Shaping a minibinder against a MarR family regulator

The target is a MarR family transcriptional regulator, one of a group of DNA-binding proteins common in bacteria. Its binding site is mostly helical, mixing greasy patches with polar and charged side chains. The binder has 94 residues and three helices. All structures and outcomes here come from computation, and no affinity has been measured.

Target sequence: MDEMSFKKELLELTRDINMKFTTLLTKFYQPLGITAVQALILSELCEHGEKKISDLGKNLNMTNSNVSVICQRLEKNGFLNRIRDIEDQRIVKVKVTNKSLDIQENISSSIFDNYFENMTSEKLQDMEDIIEGLEKLNKLLTYIDCK

Starting binder: GKKKKQEEEVKVAYTHLVLDPRAFYIDELLDDYIDAAEDNPAKVKRLKDDRVKLKKLGKKFTKVMEGKASFEEKMAVGKELADHMDKTEKDFDS

Structure prediction before any mutation:
Amino acid sequence: MDEMSFKKELLELTRDINMKFTTLLTKFYQPLGITAVQALILSELCEHGEKKISDLGKNLNMTNSNVSVICQRLEKNGFLNRIRDIEDQRIVKVKVTNKSLDIQENISSSIFDNYFENMTSEKLQDMEDIIEGLEKLNKLLTYIDCK
Amino acid sequence: GKKKKQEEEVKVAYTHLVLDPRAFYIDELLDDYIDAAEDNPAKVKRLKDDRVKLKKLGKKFTKVMEGKASFEEKMAVGKELADHMDKTEKDFDS
Repeated sequence: MDEMSFKKELLELTRDINMKFTTLLTKFYQPLGITAVQALILSELCEHGEKKISDLGKNLNMTNSNVSVICQRLEKNGFLNRIRDIEDQRIVKVKVTNKSLDIQENISSSIFDNYFENMTSEKLQDMEDIIEGLEKLNKLLTYIDCK
Repeated sequence: GKKKKQEEEVKVAYTHLVLDPRAFYIDELLDDYIDAAEDNPAKVKRLKDDRVKLKKLGKKFTKVMEGKASFEEKMAVGKELADHMDKTEKDFDS
């Protein structure tokens, strides 16, 4: 495989994988009334705890305005609470509710049950190969300055 | 050298086409901004027009990516979609 063919195949494969992940998120979150972008924010907060809106924007490569608008809707629907610092009201933090923690747990269990039903040594080796390949890809993409 | 510079240029183009995270959320974000703009009919119309074109370009991109289009044609449609996402985000603030 020459270098140009590799770059073309990598571009197409990465785009296809991204589309498939988006479809997966929609499949599991849509019945709960949660959009894919809301799921990204909730997952970040469930994994890493409460965060400033500005830190979410940085971590998710989203503007503070976009994060704020999404968080307003999430708060209205009971998925997170916005917390203003009493001494500096410019600082807005967000923290998920127990409802959101329960949802994250249930979705993780559902994904596991639906896609990892029977583990064989061959399937386990495939998963290890996928992780190794993704780690190599992540290192390759680390040099890209994406804003 | 020259080959390394060419590789950097390809990586930059690749980033703009493949790793644009807005593809995951911009249509859903339009729901949020349209709701927030309910008192501004002109902005609501602009955002709805942006959504119509976004969906049309998204379908065009999917068709091109699934077909036998050349790499250059795939890149051109991807750029058209990315440029429209830029416009849509500017309209969030207008």

Each trial makes one or more substitutions in the binder and is compared with the running best, initially the starting design.

Should we worry that leucine 29 to phenylalanine wrecks binding? Result: No, predicted binding stays about the same. In the binder's first helix, Leu29 rests against target Asn66 and Ile70. The larger ring keeps Ile70 and trades Asn66 for Val37 and Met62, apparently an even exchange. The starting design stays.

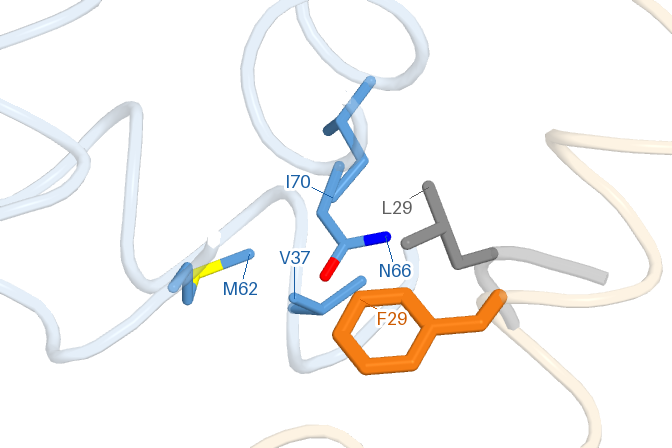
Leucine 29 to phenylalanine near target Val37, Met62, Asn66 and Ile70, with the old side chain gray, the new one orange and target residues blue. In every panel, a dashed line is a polar contact in that particular model; the text goes by what most predictions agree on, which may be fewer bonds.

Are valine 18 to leucine, leucine 29 to glutamine and methionine 65 to leucine likely to hurt the interaction? Result: Yes, it is predicted to weaken, and the set is dropped. Binder Val18 lies against target Leu11 and Thr14, while binder Met65 only grazes target Arg15. Making position 29 polar may cost greasy contact, but the variant has no reliable modelled placement to confirm that.

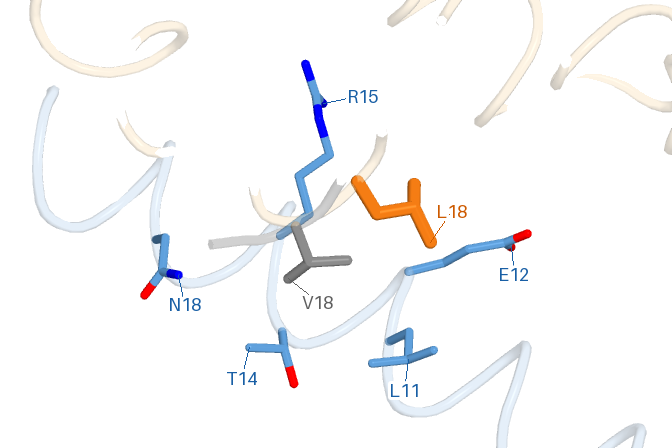
Valine 18 to leucine near target Leu11, Thr14, Arg15 and Asn18.

Would arginine 51 to histidine be a gain or a loss? Result: Neither, by prediction, so it is not kept. This position in the binder's second helix makes no lasting contact with the target in either form.

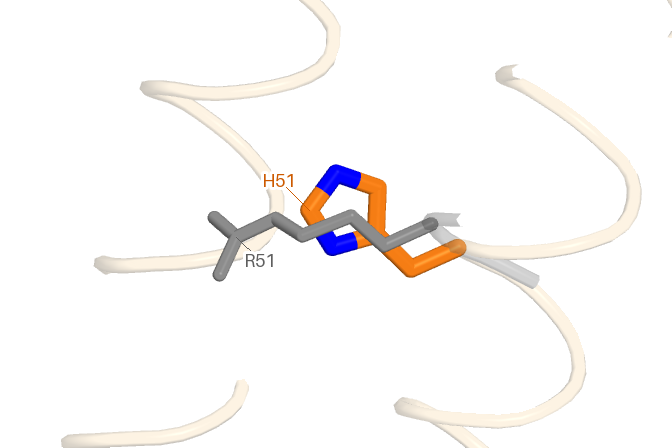
Arginine 51 to histidine, with no target residue close enough to draw.

Do tyrosine 25 to phenylalanine and aspartate 31 to glutamate make a better or a worse binder? Result: Neither; predicted binding is comparable, and the starting design stays. Binder Tyr25 touches target Val37 and Met62. Without its hydroxyl, the ring sits among Thr22, Ala36, Val37 and Leu40. Either acid at binder position 31 just brushes target Arg73.

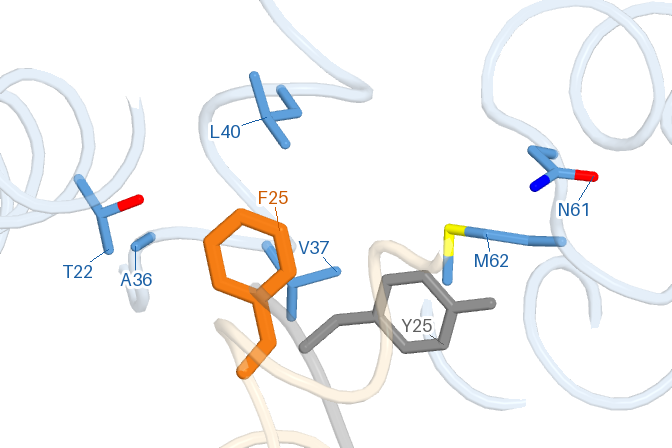
Tyrosine 25 to phenylalanine near target Thr22, Ala36, Val37, Leu40 and Met62.

How does phenylalanine 24 to tyrosine rate? Result: Most likely neutral for predicted binding, and it is set aside. The ring moves from target Thr22 to Asn18 and Met19 as the binder shifts, and its added hydroxyl finds no hydrogen bond with the target.

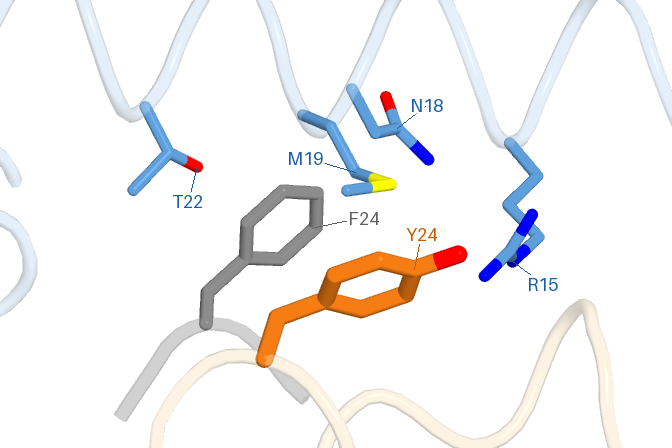
Phenylalanine 24 to tyrosine near target Asn18, Met19 and Thr22.

Is aspartate 32 to alanine cause for worry? Result: No, it is predicted to enhance binding and becomes the running best. Alanine gives up a salt bridge to target Arg73 but still touches that residue and Val69, while binder Glu28 gains contact with target Gln38 and Ile70. The smaller, helix-friendly side chain may let this stretch settle closer.

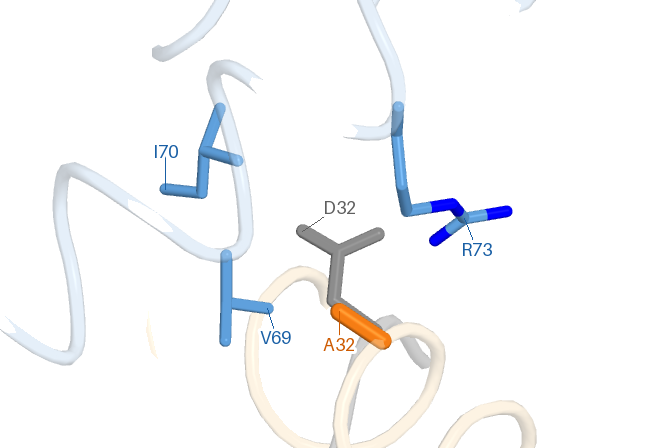
Aspartate 32 to alanine near target Val69, Ile70 and Arg73.

Might leucine 17 to proline and phenylalanine 24 to glutamine hurt the interaction? Result: No, they are predicted to help, and both enter the running best. Position 17 loses its faint contact with target Arg15, and Gln24 only skims a surface where phenylalanine meets target Thr22, Ala36, Val37 and Leu40. The binder repositions, bringing its Pro21 onto target Asn18, Met19 and Thr22. That may explain the gain, though neither substitution can be credited alone.

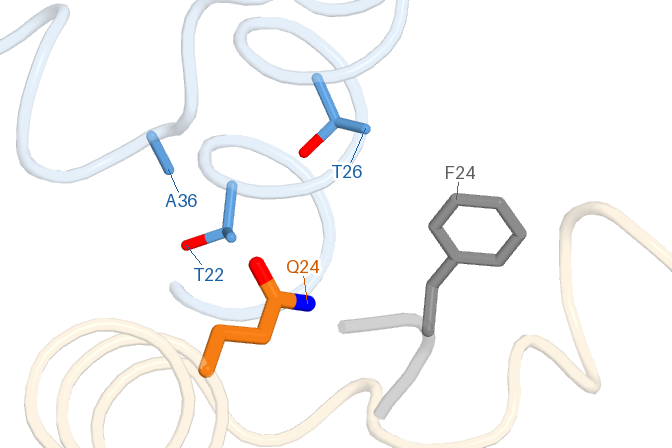
Phenylalanine 24 to glutamine near target Thr22, Thr26 and Ala36, with the old binder laid onto the new pose.

Would glutamate 28 to isoleucine with alanine 32 to aspartate be a gain or a loss? Result: A large predicted loss, so neither is kept. Binder Glu28 hydrogen-bonds to target Thr35 and Gln38, which isoleucine cannot do; it touches only Val37. The binder shifts, and although Asp32 regains its salt bridge to target Arg73, binder Asp31 loses its own.

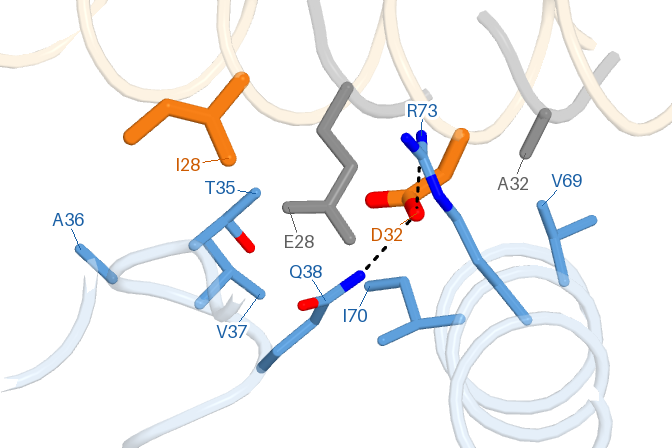
Glutamate 28 to isoleucine and alanine 32 to aspartate near target Thr35, Val37, Gln38, Ile70 and Arg73.

Do glutamine 24 to histidine and tyrosine 25 to asparagine make the binder better or worse? Result: Far worse in prediction, and the pair is dropped. Binder Gln24 has little contact to lose, but Tyr25 covers target Val37 and Met62 and hydrogen-bonds to Asn66. Small, polar asparagine may serve that greasy patch poorly, though the new complex is too uncertain to tell.

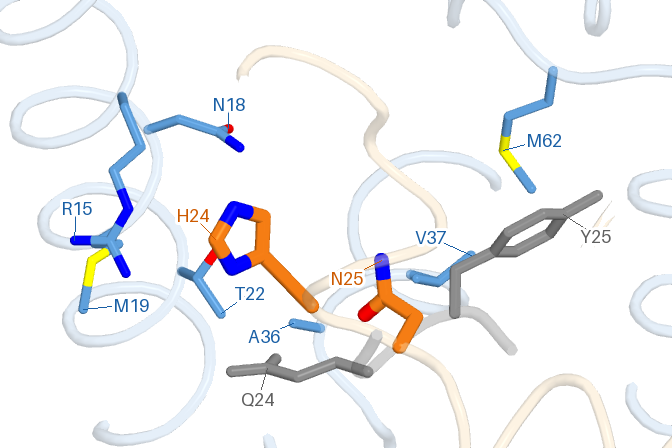
Tyrosine 25 to asparagine and glutamine 24 to histidine near target Thr22, Ala36, Val37 and Met62.

How do tyrosine 25 to leucine and lysine 74 to arginine rate? Result: Harmful to predicted binding, so the running best stands. Leucine keeps contact with target Val37 and Met62 but cannot hydrogen-bond to Asn66. In the binder's third helix, position 74 loses its marginal contact with target Glu12 and Arg15. Either change could be responsible.

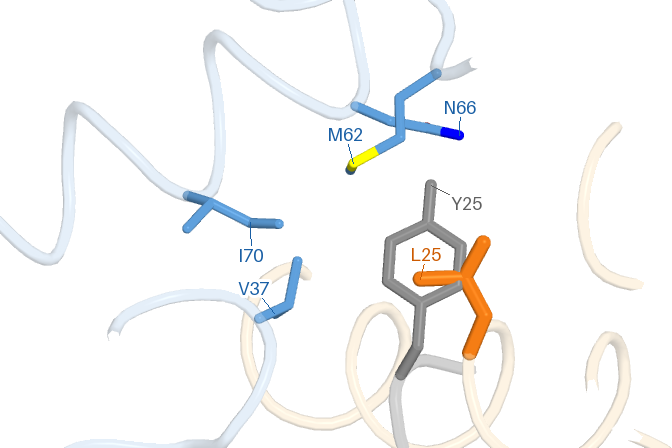
Tyrosine 25 to leucine near target Val37, Met62, Asn66 and Ile70.

Should glutamate 28 to alanine, tyrosine 33 to lysine and glutamate 89 to alanine worry us? Result: Yes, binding is predicted to worsen sharply, and all are discarded. Ala28 loses the hydrogen bonds to target Thr35 and Gln38. Lys33 keeps neither tyrosine's bonds to target Ser65 and Asn66 nor its contact with Val69. Binder Glu89 has little contact to begin with, so losing two polar anchors is the likelier cause.

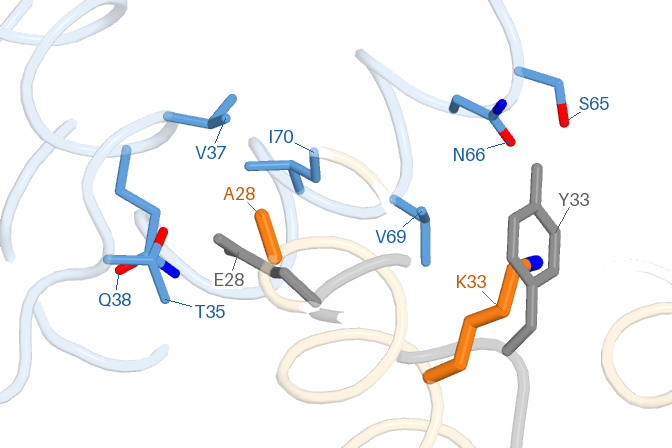
Glutamate 28 to alanine and tyrosine 33 to lysine near target Thr35, Gln38, Ser65, Asn66 and Val69.

Are proline 17 to leucine and tyrosine 33 to arginine likely to hurt? Result: No, they are expected to help, giving a new running best. The restored Leu17 meets target Thr14 and Arg15, where proline has no stable contact. Arg33, long and rich in hydrogen-bond donors, keeps tyrosine's links to target Ser65, Asn66 and Val69. The binder shifts, its Pro21 lifting away as its Gln6 and Glu7 reach target Met4.

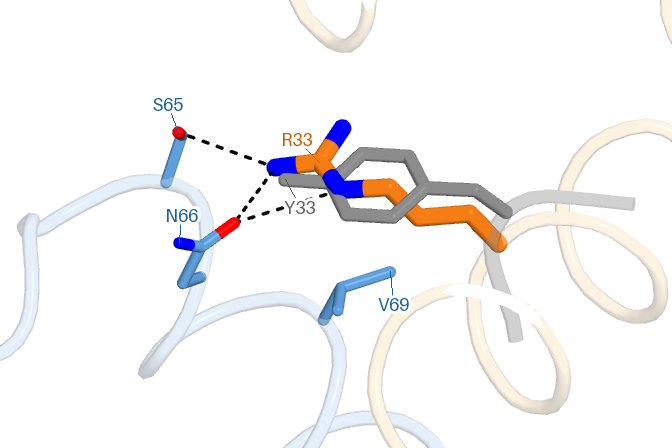
Tyrosine 33 to arginine near target Ser65, Asn66 and Val69.

Would leucine 17 to aspartate with glutamate 28 to leucine be a gain or a loss? Result: A large predicted loss, and neither is kept. Asp17 leaves target Thr14 and Arg15. Leu28 still fits against target Thr35 and Val37, but forfeits glutamate's hydrogen bonds to Thr35 and the backbone of Ala36 and Val37. Greasy contact seems a poor replacement, and the shifted binder also loses contact with target Met4.

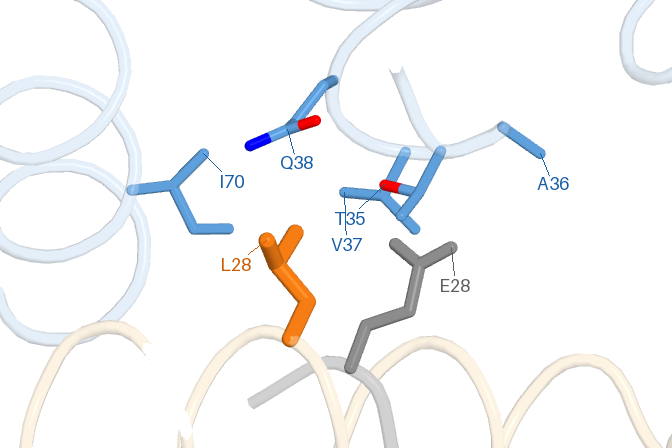
Glutamate 28 to leucine near target Thr35, Ala36, Val37, Gln38 and Ile70.

Do proline 21 to glutamine, tyrosine 25 to leucine and alanine 32 to aspartate make a better or a worse binder? Result: A better one by prediction, and the trio joins the running best. Gln21 grazes target Asn18, and Leu25 trades target Met62 and Asn66 for Val37. Asp32, replacing a barely engaged alanine, hydrogen-bonds to target Gln38 and forms a salt bridge with Arg73. Leu25 and Asp32 both appear in earlier losing designs, so their value probably depends on their surroundings.

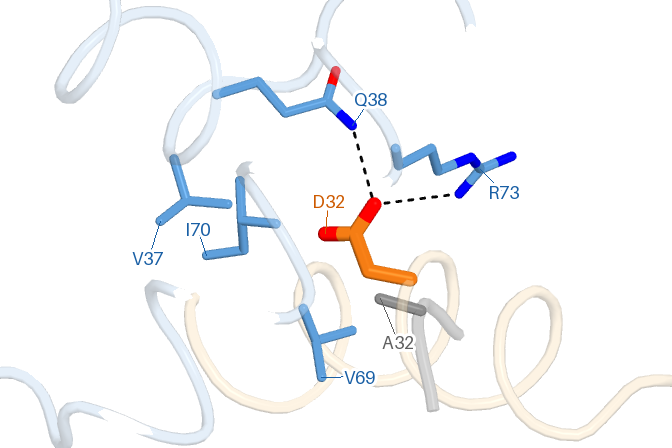
Alanine 32 to aspartate near target Gln38, Ile70 and Arg73.

How do leucine 17 to tyrosine and glutamate 28 to lysine rate? Result: Very harmful to predicted binding, and both are dropped. Tyr17 keeps leucine's contacts and adds a hydrogen bond to target Asn18. Lys28 is the likelier culprit, since its positive tip cannot accept hydrogen bonds from the backbone of target Ala36 and Val37.

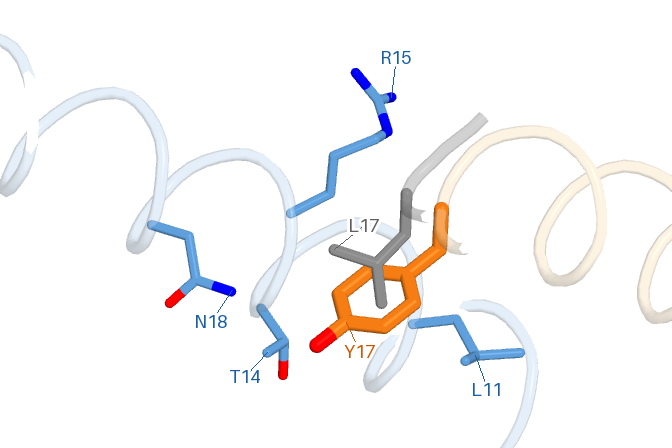
Leucine 17 to tyrosine near target Thr14, Arg15 and Asn18.

Need we worry about glutamate 38 to lysine with arginine 51 to histidine? Result: No, predicted binding is about unchanged, and the running best stands. Lys38, in a binder loop, comes near the like charge of target Lys76 at no evident cost. Position 51 again stays clear of the target.

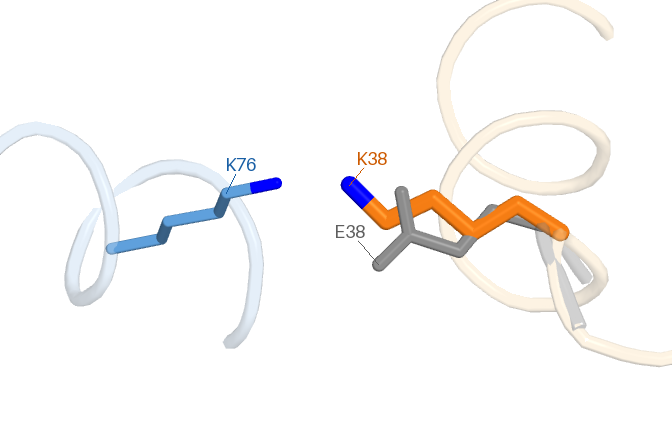
Glutamate 38 to lysine near target Lys76.

Could histidine 16 to glutamine, aspartate 20 to lysine and glutamate 28 to tyrosine hurt the interaction? Result: Yes, badly according to the prediction, and none is kept. Gln16 preserves the hydrogen bond to target Arg15, but Lys20 replaces a salt bridge to it with a like charge. Tyr28 rests on target Ala36 and Val37 without bonding to their backbone. Both losses plausibly contribute.

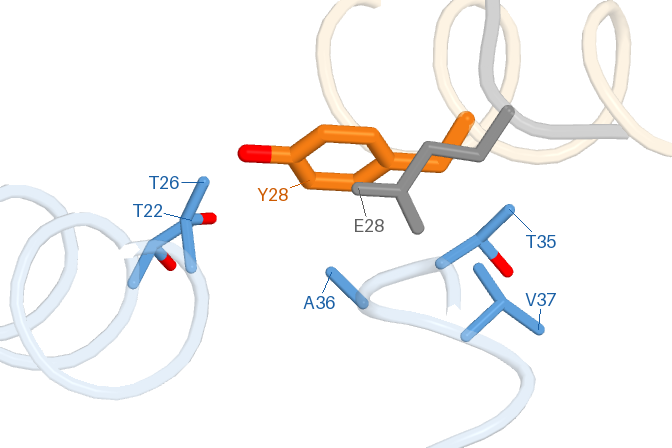
Glutamate 28 to tyrosine near target Thr22, Thr35, Ala36 and Val37.

The overall best comes from the trial combining Gln21, Leu25 and Asp32. It differs from the start by Gln21, Gln24, Leu25 and Arg33, has a confidently modelled interface, and is predicted to bind far better.

Final binder: GKKKKQEEEVKVAYTHLVLDQRAQLIDELLDDRIDAAEDNPAKVKRLKDDRVKLKKLGKKFTKVMEGKASFEEKMAVGKELADHMDKTEKDFDS

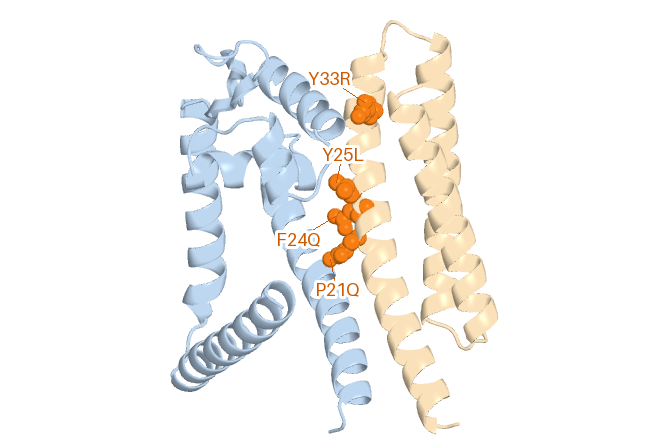
The whole final complex, with the target pale blue, the binder pale orange and side chains that differ from the start as orange spheres.

The predictions favor a binder whose first helix carries the interface, with glutamate at position 28 accepting hydrogen bonds from the backbone of target Ala36 and Val37. Every design replacing it fares far worse, although each carries other substitutions too. The favored design also puts arginine at binder position 33 to reach target Ser65 and Asn66, and acids at binder positions 20, 32 and 35 opposite target Arg15, Arg73 and Lys76. Alanine at 32 also does well in an earlier setting.

Between these polar anchors, the models favor greasy side chains: binder Val10 and Tyr14 against the target's first helix, Leu17 on target Thr14 and Arg15, Leu25 on target Val37, and Leu29 on target Ile70. Binder position 24 needs no ring, and position 51 matters little. The main thing to avoid is replacing Glu28. On weaker evidence from combined substitutions, also avoid asparagine at 25, glutamine at 29, aspartate at 17 and lysine at 20 or 33.